Reshaping a nanobody against a SinR-like protein

The surface this nanobody covers on the SinR-like protein from Allomuricauda centres on a helix, flanked by the loop leading into it and by a neighbouring patch of strands and loop. It mixes exposed nonpolar side chains with polar and charged ones.

Target sequence: MGSFLISYDLYVPIRNHQLLVEEIQRIGNCRQCLDSLWVVKSNETCGLIKERLTKHIDRDDKLLVVGLKPHWAVHNLSKDCTDWLSKKI

Starting nanobody: QVQLVESGGGLVQAGGSLRLSCAASGSTISDYANGWYRQAPGKERELVAAISAGRGTTYYADSVKGRFTISRDNAKNTVYLQMNSLKPEDTAVYYCAALNPRTNEMYWGQGTQVTVSS

The two are predicted to dock like this:
């Protein structure tokens, strides 16, 4: 079970954001920590996660998937996100 | 929980102009991704123009590029659609929409009718 950061920059968010978020939530236990940034637990690779998510975004949209070590620091994130990170990362 | 009220629709001759307004209440409109959709009878609702949260990056469907302009006035908490060079095929009910990127919730106005006569 790995931990991953998912970040994106959508050209037309009103069109694509809902479907993208639904697919992120299907990957595994996750939390949105910034407007366009999620942390997720998964047994998939970065490559497979990326392939799943690119089906729901436009050709010119940007997507980053990065594997995480269990070492993090935060400033002024929501309690919901910080509590989740403490329990799962 | 943002509430959206459209206005500015009506009957206009082809080649004319209208400005639609979408007044928001209950939340700050610039925190949302905003869009104007339209739906003609018997057709699916389609996105015609959008403006992103914050910075205000704009998008236009090919059918309206160069004729329509979306804008946001943060002081009035209002999103606009300036429609120029109107054509009969622009006839539809126009809906304002807002997406909250933190909750993934979409909010809709009631719609305003635009009718373009030839």
């Amino acid at each position: 079970m790995g931990s991953f950061l998912i970040s994106y920059d959508l050209y037309v968010p009103i069109r694509n954001h809902q479907l993208l978020v639904e697919e992120i939530q299907r990957i595994g236990n996750c939390r949105q920590c910034l407007d366009s940034l999620w942390v997720v637990k998964s047994n998939e690779t970065c490559g497979l996660i990326k392939e799943r998510l690119t089906k729901h975004i436009d050709r010119d949209d940007k997507l980053l998937v990065v594997g995480l070590k269990p070492h993090w620091a935060v400033h002024n994130l929501s309690k919901d996100c910080t509590d989740w990170l403490s329990k799962k990362i | 929980q943002v509430q959206l009220v459209e206005s500015g629709g009506g009957l206009v001759q082809a080649g004319g102009s209208l400005r639609l307004s979408c007044a928001a209440s209950g939340s700050t409109i610039s925190d949302y991704a905003n869009g104007w959709y339209r739906q003609a009878p018997g057709k699916e609702r389609e996105l015609v123009a959008a403006i992103s949260a914050g910075r205000g990056t704009t998008y236009y469907a090919d059918s309206v590029k160069g004729r329509f302009t979306i804008s946001r006035d943060n002081a009035k908490n209002t999103v606009y659609l300036q429609m120029n060079s109107l054509k009969p095929e622009d006839t539809a009910v126009y809906y304002c929409a807002a997406l909250n990127p933190r909750t993934n919730e979409m909010y809709w106005g009631q719609g305003t009718q635009v009718t373009v006569s030839s």

Numbering is sequential along each chain, not by an antibody scheme. The target's helix supplies P13, I14, R15, H17, Q18 and V21, with Y11 and V12 just before it and Q32, D35 and W38 alongside. All structures and outcomes here come from comparing computed models, not from measurement. Each round makes substitutions in the best nanobody so far, called the reference.

We begin with A33D, T57N, L99Y and N104I. A33 in CDR1 touches target I14, and T57 in CDR2 touches Y11. In CDR3, L99 lies against target I14, H17 and Q18, while N104 hydrogen-bonds to H17 and Q18 and touches V21. Should we expect weaker binding? No, predicted binding improves, and this becomes the reference. D33 and N57 hydrogen-bond to the target backbone at I14 and Y11, Y99 bonds to target H17, and I104 trades polar contacts for packing against target V21 and W38. This round alone cannot divide the credit.

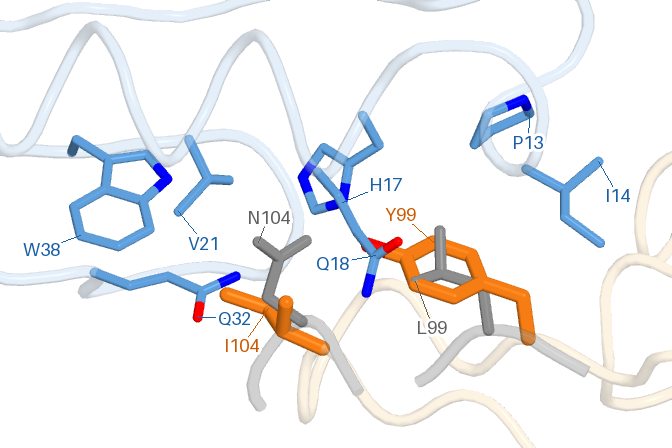
L99Y and N104I near target H17, Q18, V21 and W38, with old side chains gray, new ones orange and target residues blue. Only one of the repeated predictions is pictured each time, with dashes for its possible hydrogen bonds; a bond that most other predictions lack is treated as absent in the text.

D33I replaces the aspartate contacting target P13 and I14, and A97Y enlarges a residue that grazes I14. Does the pair gain affinity? No, predicted affinity falls sharply, and the nanobody has no reliable placement. A lost hydrogen bond or crowding by tyrosine could be responsible.

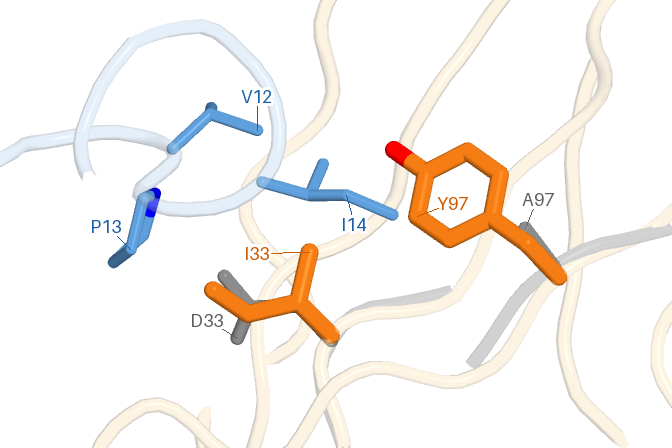
D33I and A97Y, overlaid on the reference pose, near target V12, P13 and I14.

How does I104N, restoring asparagine where isoleucine meets target V21 and W38, change engagement? It weakens modelled engagement. The nanobody shifts, and N104 bonds to target Q18 through its backbone and keeps V21 but loses W38. This reversal isolates one earlier substitution and suggests that the patch prefers a nonpolar partner.

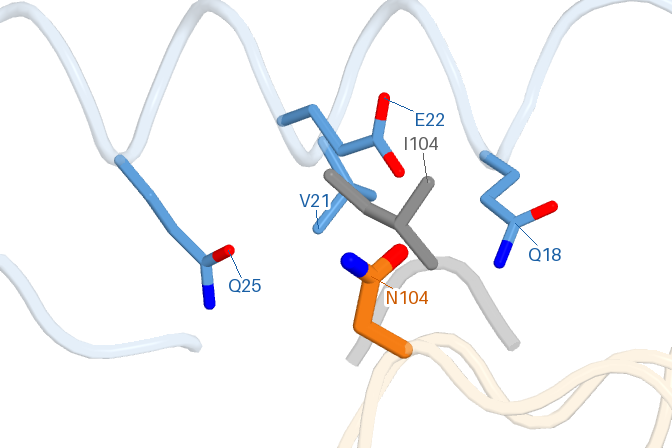
I104N near target Q18 and V21, with the old binder overlaid on the new pose.

Y99R removes the ring lying across target P13, I14, H17 and Q18. Would we anticipate weaker binding? Yes, much weaker binding is predicted. Arginine keeps only target I14, and binder I104 loses target W38. A flexible, charged chain probably cannot cover the helix as tyrosine's flat ring does.

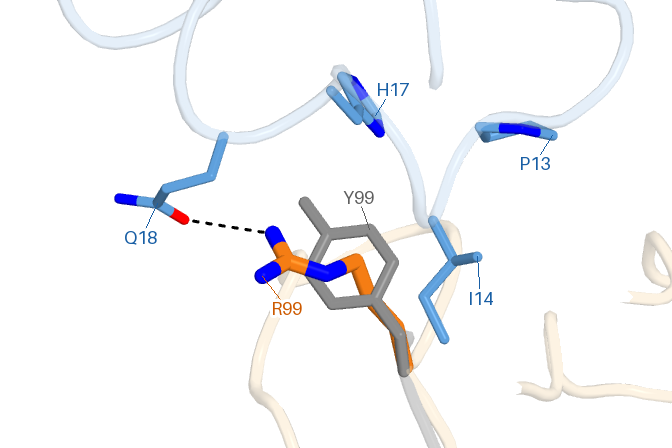
Y99R beside target P13, I14, H17 and Q18.

Y59Q changes a residue resting on target V12 and R15, and P101T one touching H17. Do they raise affinity? Yes, predicted affinity improves, and both are carried forward. Q59 keeps target V12 and hydrogen-bonds to R15, while T101 adds P13, although binder D33 loses its bond to the target backbone. Either new contact might account for the gain.

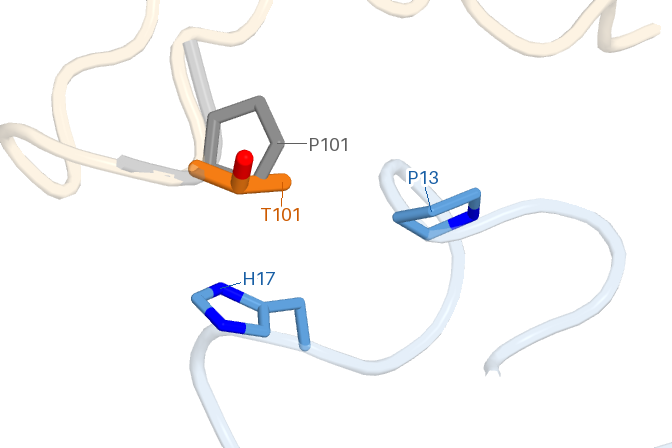
P101T beside target P13 and H17.

N57S shortens the residue bonded to target Y11's backbone, and Y99W enlarges the ring on I14, H17 and Q18. What happens to engagement? It is predicted to weaken greatly, with no dependable binding arrangement. Serine may not reach far enough, and tryptophan lacks tyrosine's hydroxyl, but their effects cannot be separated.

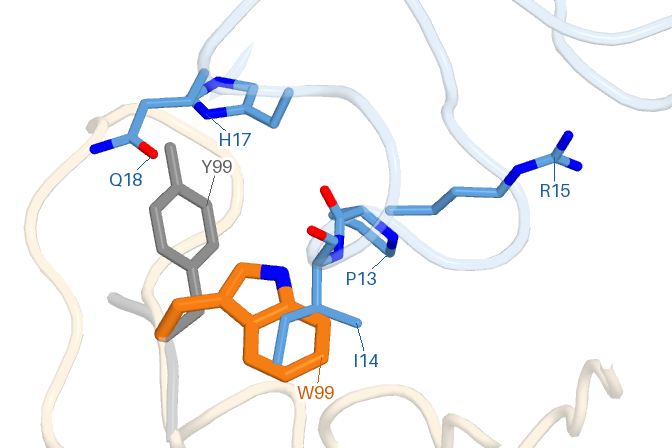
Y99W, superimposed on the reference pose, near target I14, H17 and Q18.

T101I swaps hydroxyl for hydrocarbon at a position touching target P13 and H17. Should binding suffer? No, better binding is expected, and this becomes the reference. I101 keeps both contacts, reaches target D35 and hydrogen-bonds through its own backbone to Q32. The slightly larger nonpolar side chain probably fills this space better and helps seat CDR3.

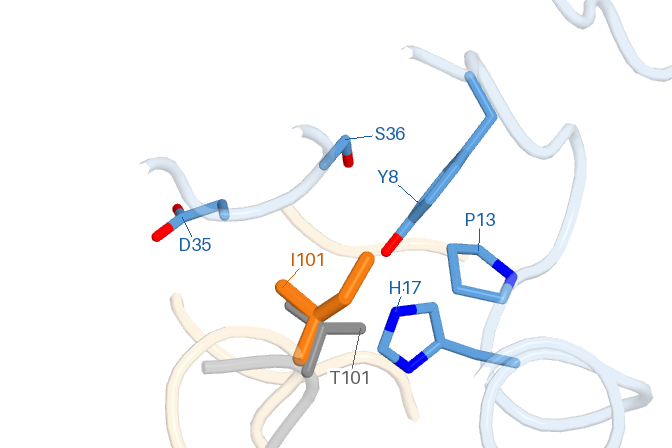
T101I among target P13, H17 and D35.

Is I101E, which puts a charge where isoleucine meets target P13, H17 and D35, an affinity gain? No, it reduces predicted affinity. Glutamate retains only P13, and neighbouring binder R102 loses its packing against target D35. Repulsion between the two acids is a plausible cause, along with lost nonpolar contact.

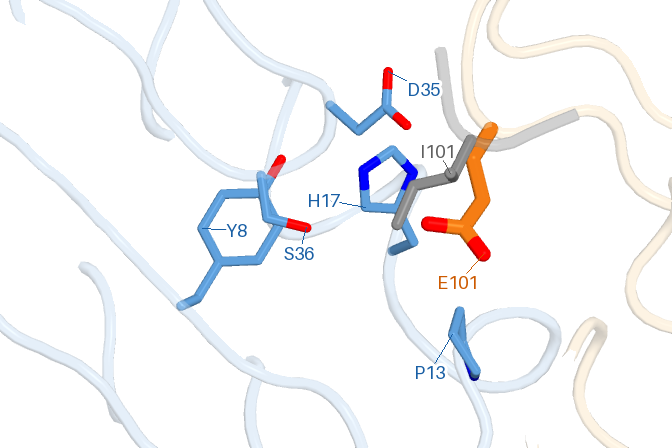
I101E among target P13, H17 and D35.

G35V and M106Y both add bulk near target I14, which the glycine skims and the methionine rests against. How does engagement respond? It drops steeply in the prediction, leaving no trustworthy pose. There may be too little room for one or both replacements.

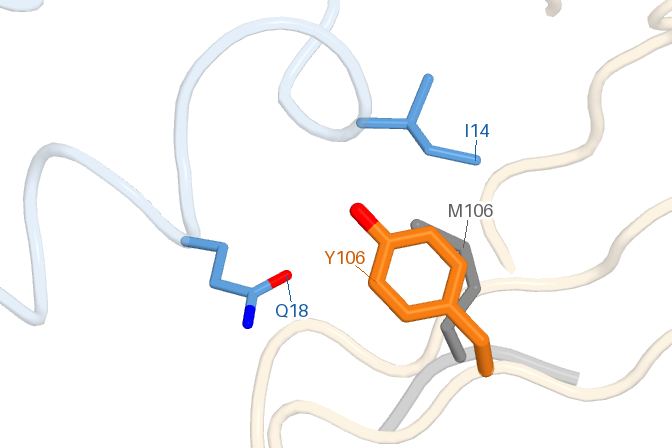
M106Y near target I14 and Q18.

Next come T58I, Y99W, I104H and M106Y. T58 brushes target Y11 and V12, Y99 covers I14, H17 and Q18, I104 meets V21 and W38, and M106 touches I14. Would this variant bind less well? Yes, far weaker binding is predicted. H104 and Y106 form hydrogen bonds to target Q32 and Q18, but positions 99 and 106 both let go of target I14, and W99 makes no hydrogen bond to H17. The new polar contacts apparently do not repay those losses.

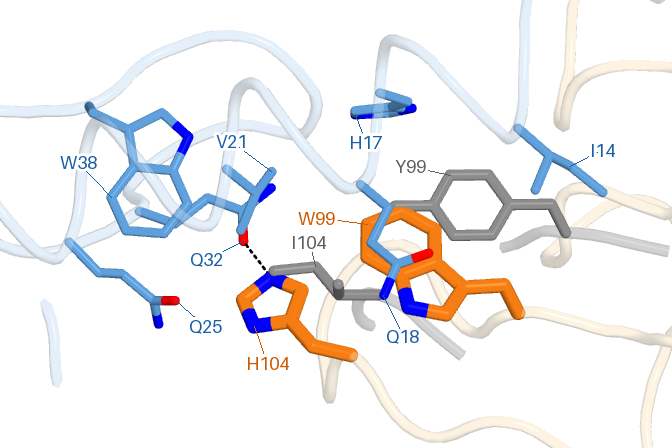
Y99W and I104H near target H17, Q18, V21, Q32 and W38.

N57E alters the partner of target Y11, while R102H replaces an arginine that touches target D35 and bonds through its backbone to Q32. Is affinity gained? No, computed affinity is much lower. H102 hydrogen-bonds to target D35, but E57 finds no lasting contact, and CDR3 loses target P13 and W38. Glutamate may be a poor backbone partner here because, unlike asparagine, its side chain cannot donate a hydrogen bond.

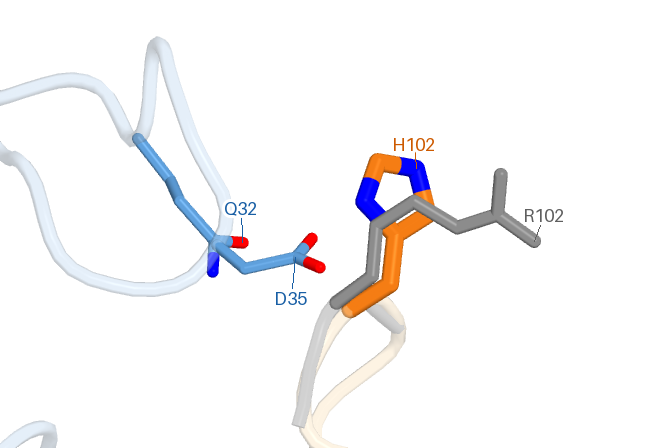
R102H beside target Q32 and D35.

Now consider N34I, N57V, Q59R and I101T. Binder N34 grazes target I14, N57 and Q59 bond to Y11 and R15, and I101 spans P13, H17 and D35. How do these substitutions affect engagement? Modelled engagement weakens greatly. V57 has no stable contact, R59 touches target Y11 and V12 without bonding to R15, and T101 gives up P13 and D35. Threonine has already fared worse than isoleucine, and the missing CDR2 bonds probably add to the cost.

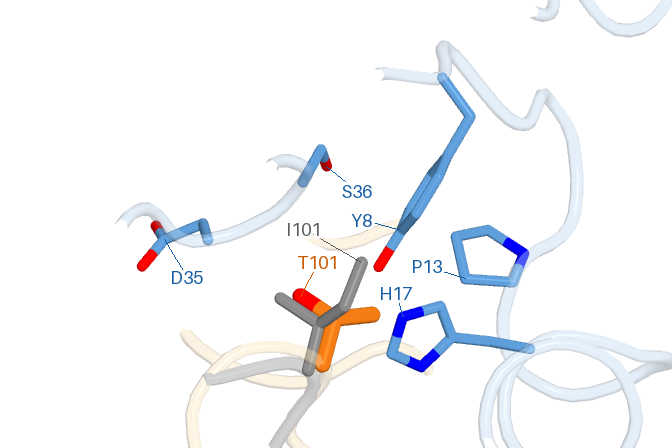
I101T near target P13, H17 and D35.

G35L adds a side chain at the fringe of target I14, and I101Y puts a ring where isoleucine contacts P13, H17 and D35. Is weaker binding to be expected? Yes, much weaker, with no convincing placement in the model. Crowding is possible at either position, but there are no contacts to confirm it.

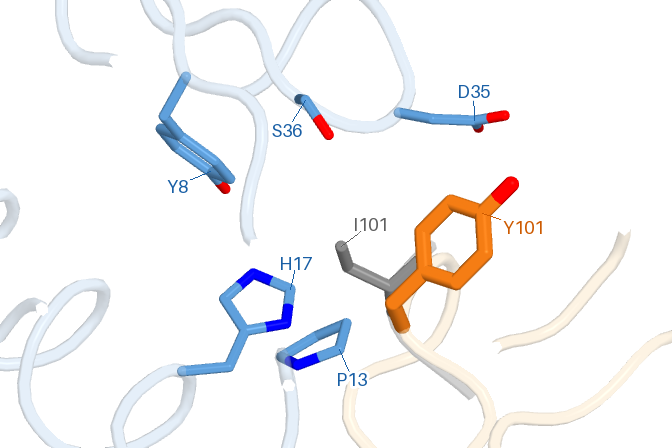
I101Y near target Y8, P13, H17 and D35.

N57P and T58I change adjacent CDR2 residues, one bonded to target Y11 and the other just brushing Y11 and V12. Do they improve affinity? No, predicted affinity declines sharply. Proline cannot supply the hydrogen bond, I58 makes no consistent contact, and CDR3 loses target P13 and W38. New bonds to the target backbone at I14 and Q18 suggest a less favorable reseating of the nanobody.

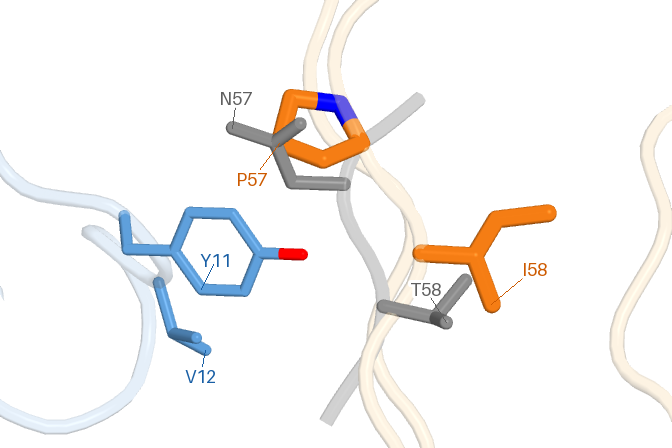
N57P and T58I beside target Y11 and V12.

Y99D replaces the ring on target I14, H17 and Q18, and R102Y the arginine beside Q32 and D35. What does that do to engagement? It is predicted to be far weaker, and no clear pose emerges. Losing tyrosine 99 is a likely contributor, given the earlier result with Y99R alone.

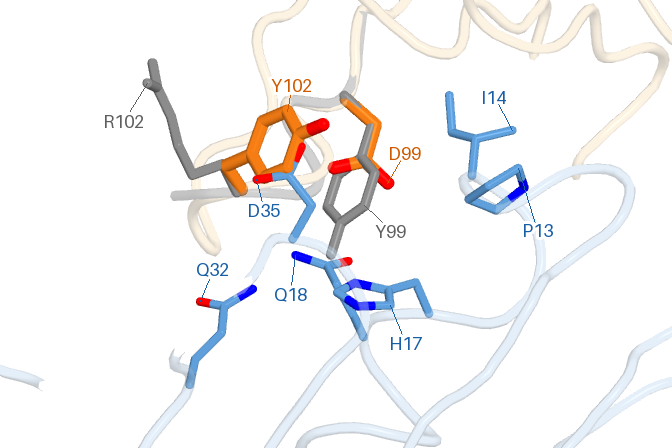
Y99D and R102Y, placed on the reference pose, near target I14, H17, Q18, Q32 and D35.

R55S trims an arginine that hardly reaches target D9, while I101Y again replaces the isoleucine on P13, H17 and D35. Would we anticipate poorer binding? Yes, the predicted loss is large. Y101 keeps target H17 and D35 but loses P13 and the bond to Q32. The ring may be too big, though losing binder R55's charge could also matter.

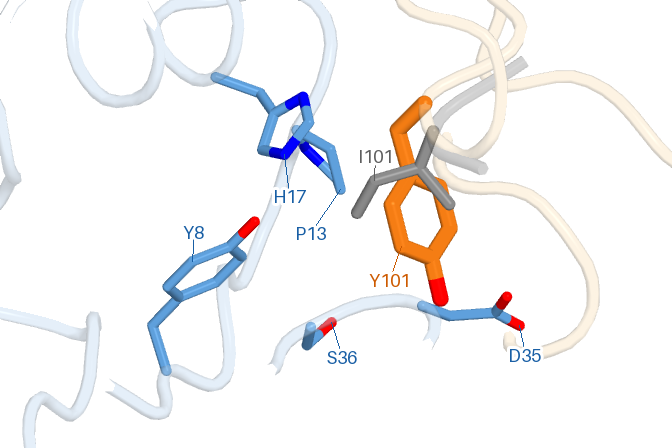
I101Y among target P13, H17, D35 and S36.

G35L, R55L, Q59N and R102K arrive together. Binder G35 and R55 lie at the margins of target I14 and D9, Q59 contacts V12 and R15, and R102 contacts Q32 and D35. Is this set an affinity gain? No, computed affinity falls greatly, and the placement is uncertain. Every variant replacing binder G35 shares this result, hinting at a tight space, although none changes it alone.

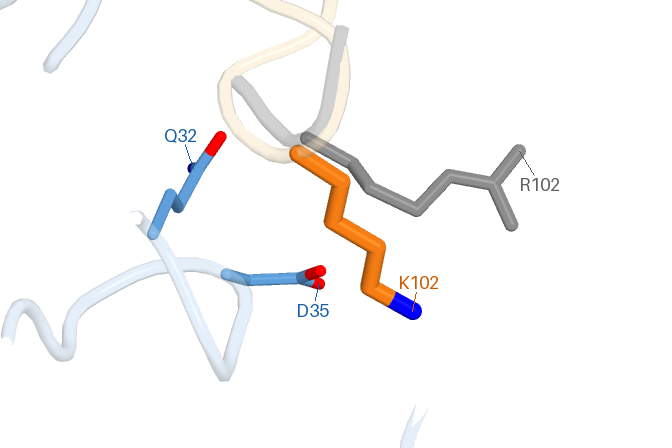
R102K, overlaid on the reference pose, beside target Q32 and D35.

The best design overall is the reference established by T101I. It carries A33D, T57N, Y59Q, L99Y, P101I and N104I, has a confidently modelled interface, and is predicted to bind far better than the start.

Final nanobody: QVQLVESGGGLVQAGGSLRLSCAASGSTISDYDNGWYRQAPGKERELVAAISAGRGNTQYADSVKGRFTISRDNAKNTVYLQMNSLKPEDTAVYYCAAYNIRTIEMYWGQGTQVTVSS

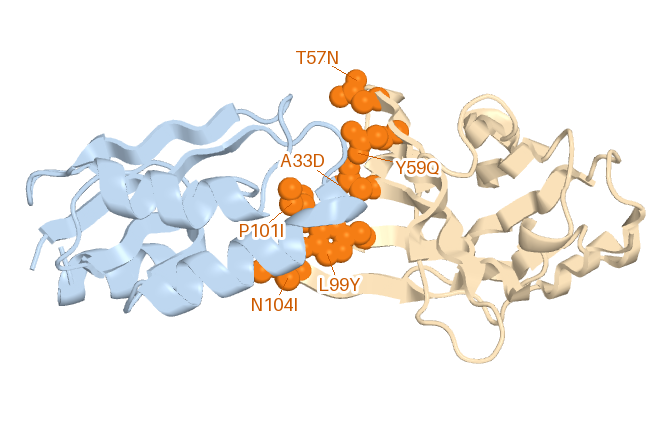
The final complex, with the target pale blue, the nanobody pale orange and side chains that differ from the start as orange spheres.

Against this target, the predictions favor a CDR3 that covers the helix and its neighbours with well-sized, largely nonpolar side chains. Tyrosine at 99 lies across target I14, H17 and Q18 and bonds to H17, isoleucine at 101 fits among P13, H17 and D35, and isoleucine at 104 covers V21 and W38. Single substitutions support all three. Grouped substitutions suggest amides in CDR2, with N57 bonding to target Y11's backbone and Q59 to R15. Binder D33, R102 and M106 round out the interface at target P13, D35 and I14.

The predictions argue against arginine at 99, glutamate or threonine at 101, and asparagine at 104. More tentatively, they disfavor tryptophan at 99, tyrosine at 101 or 106, and replacing binder G35 or N57. They favor keeping the nonpolar packing intact over trading it for extra hydrogen bonds.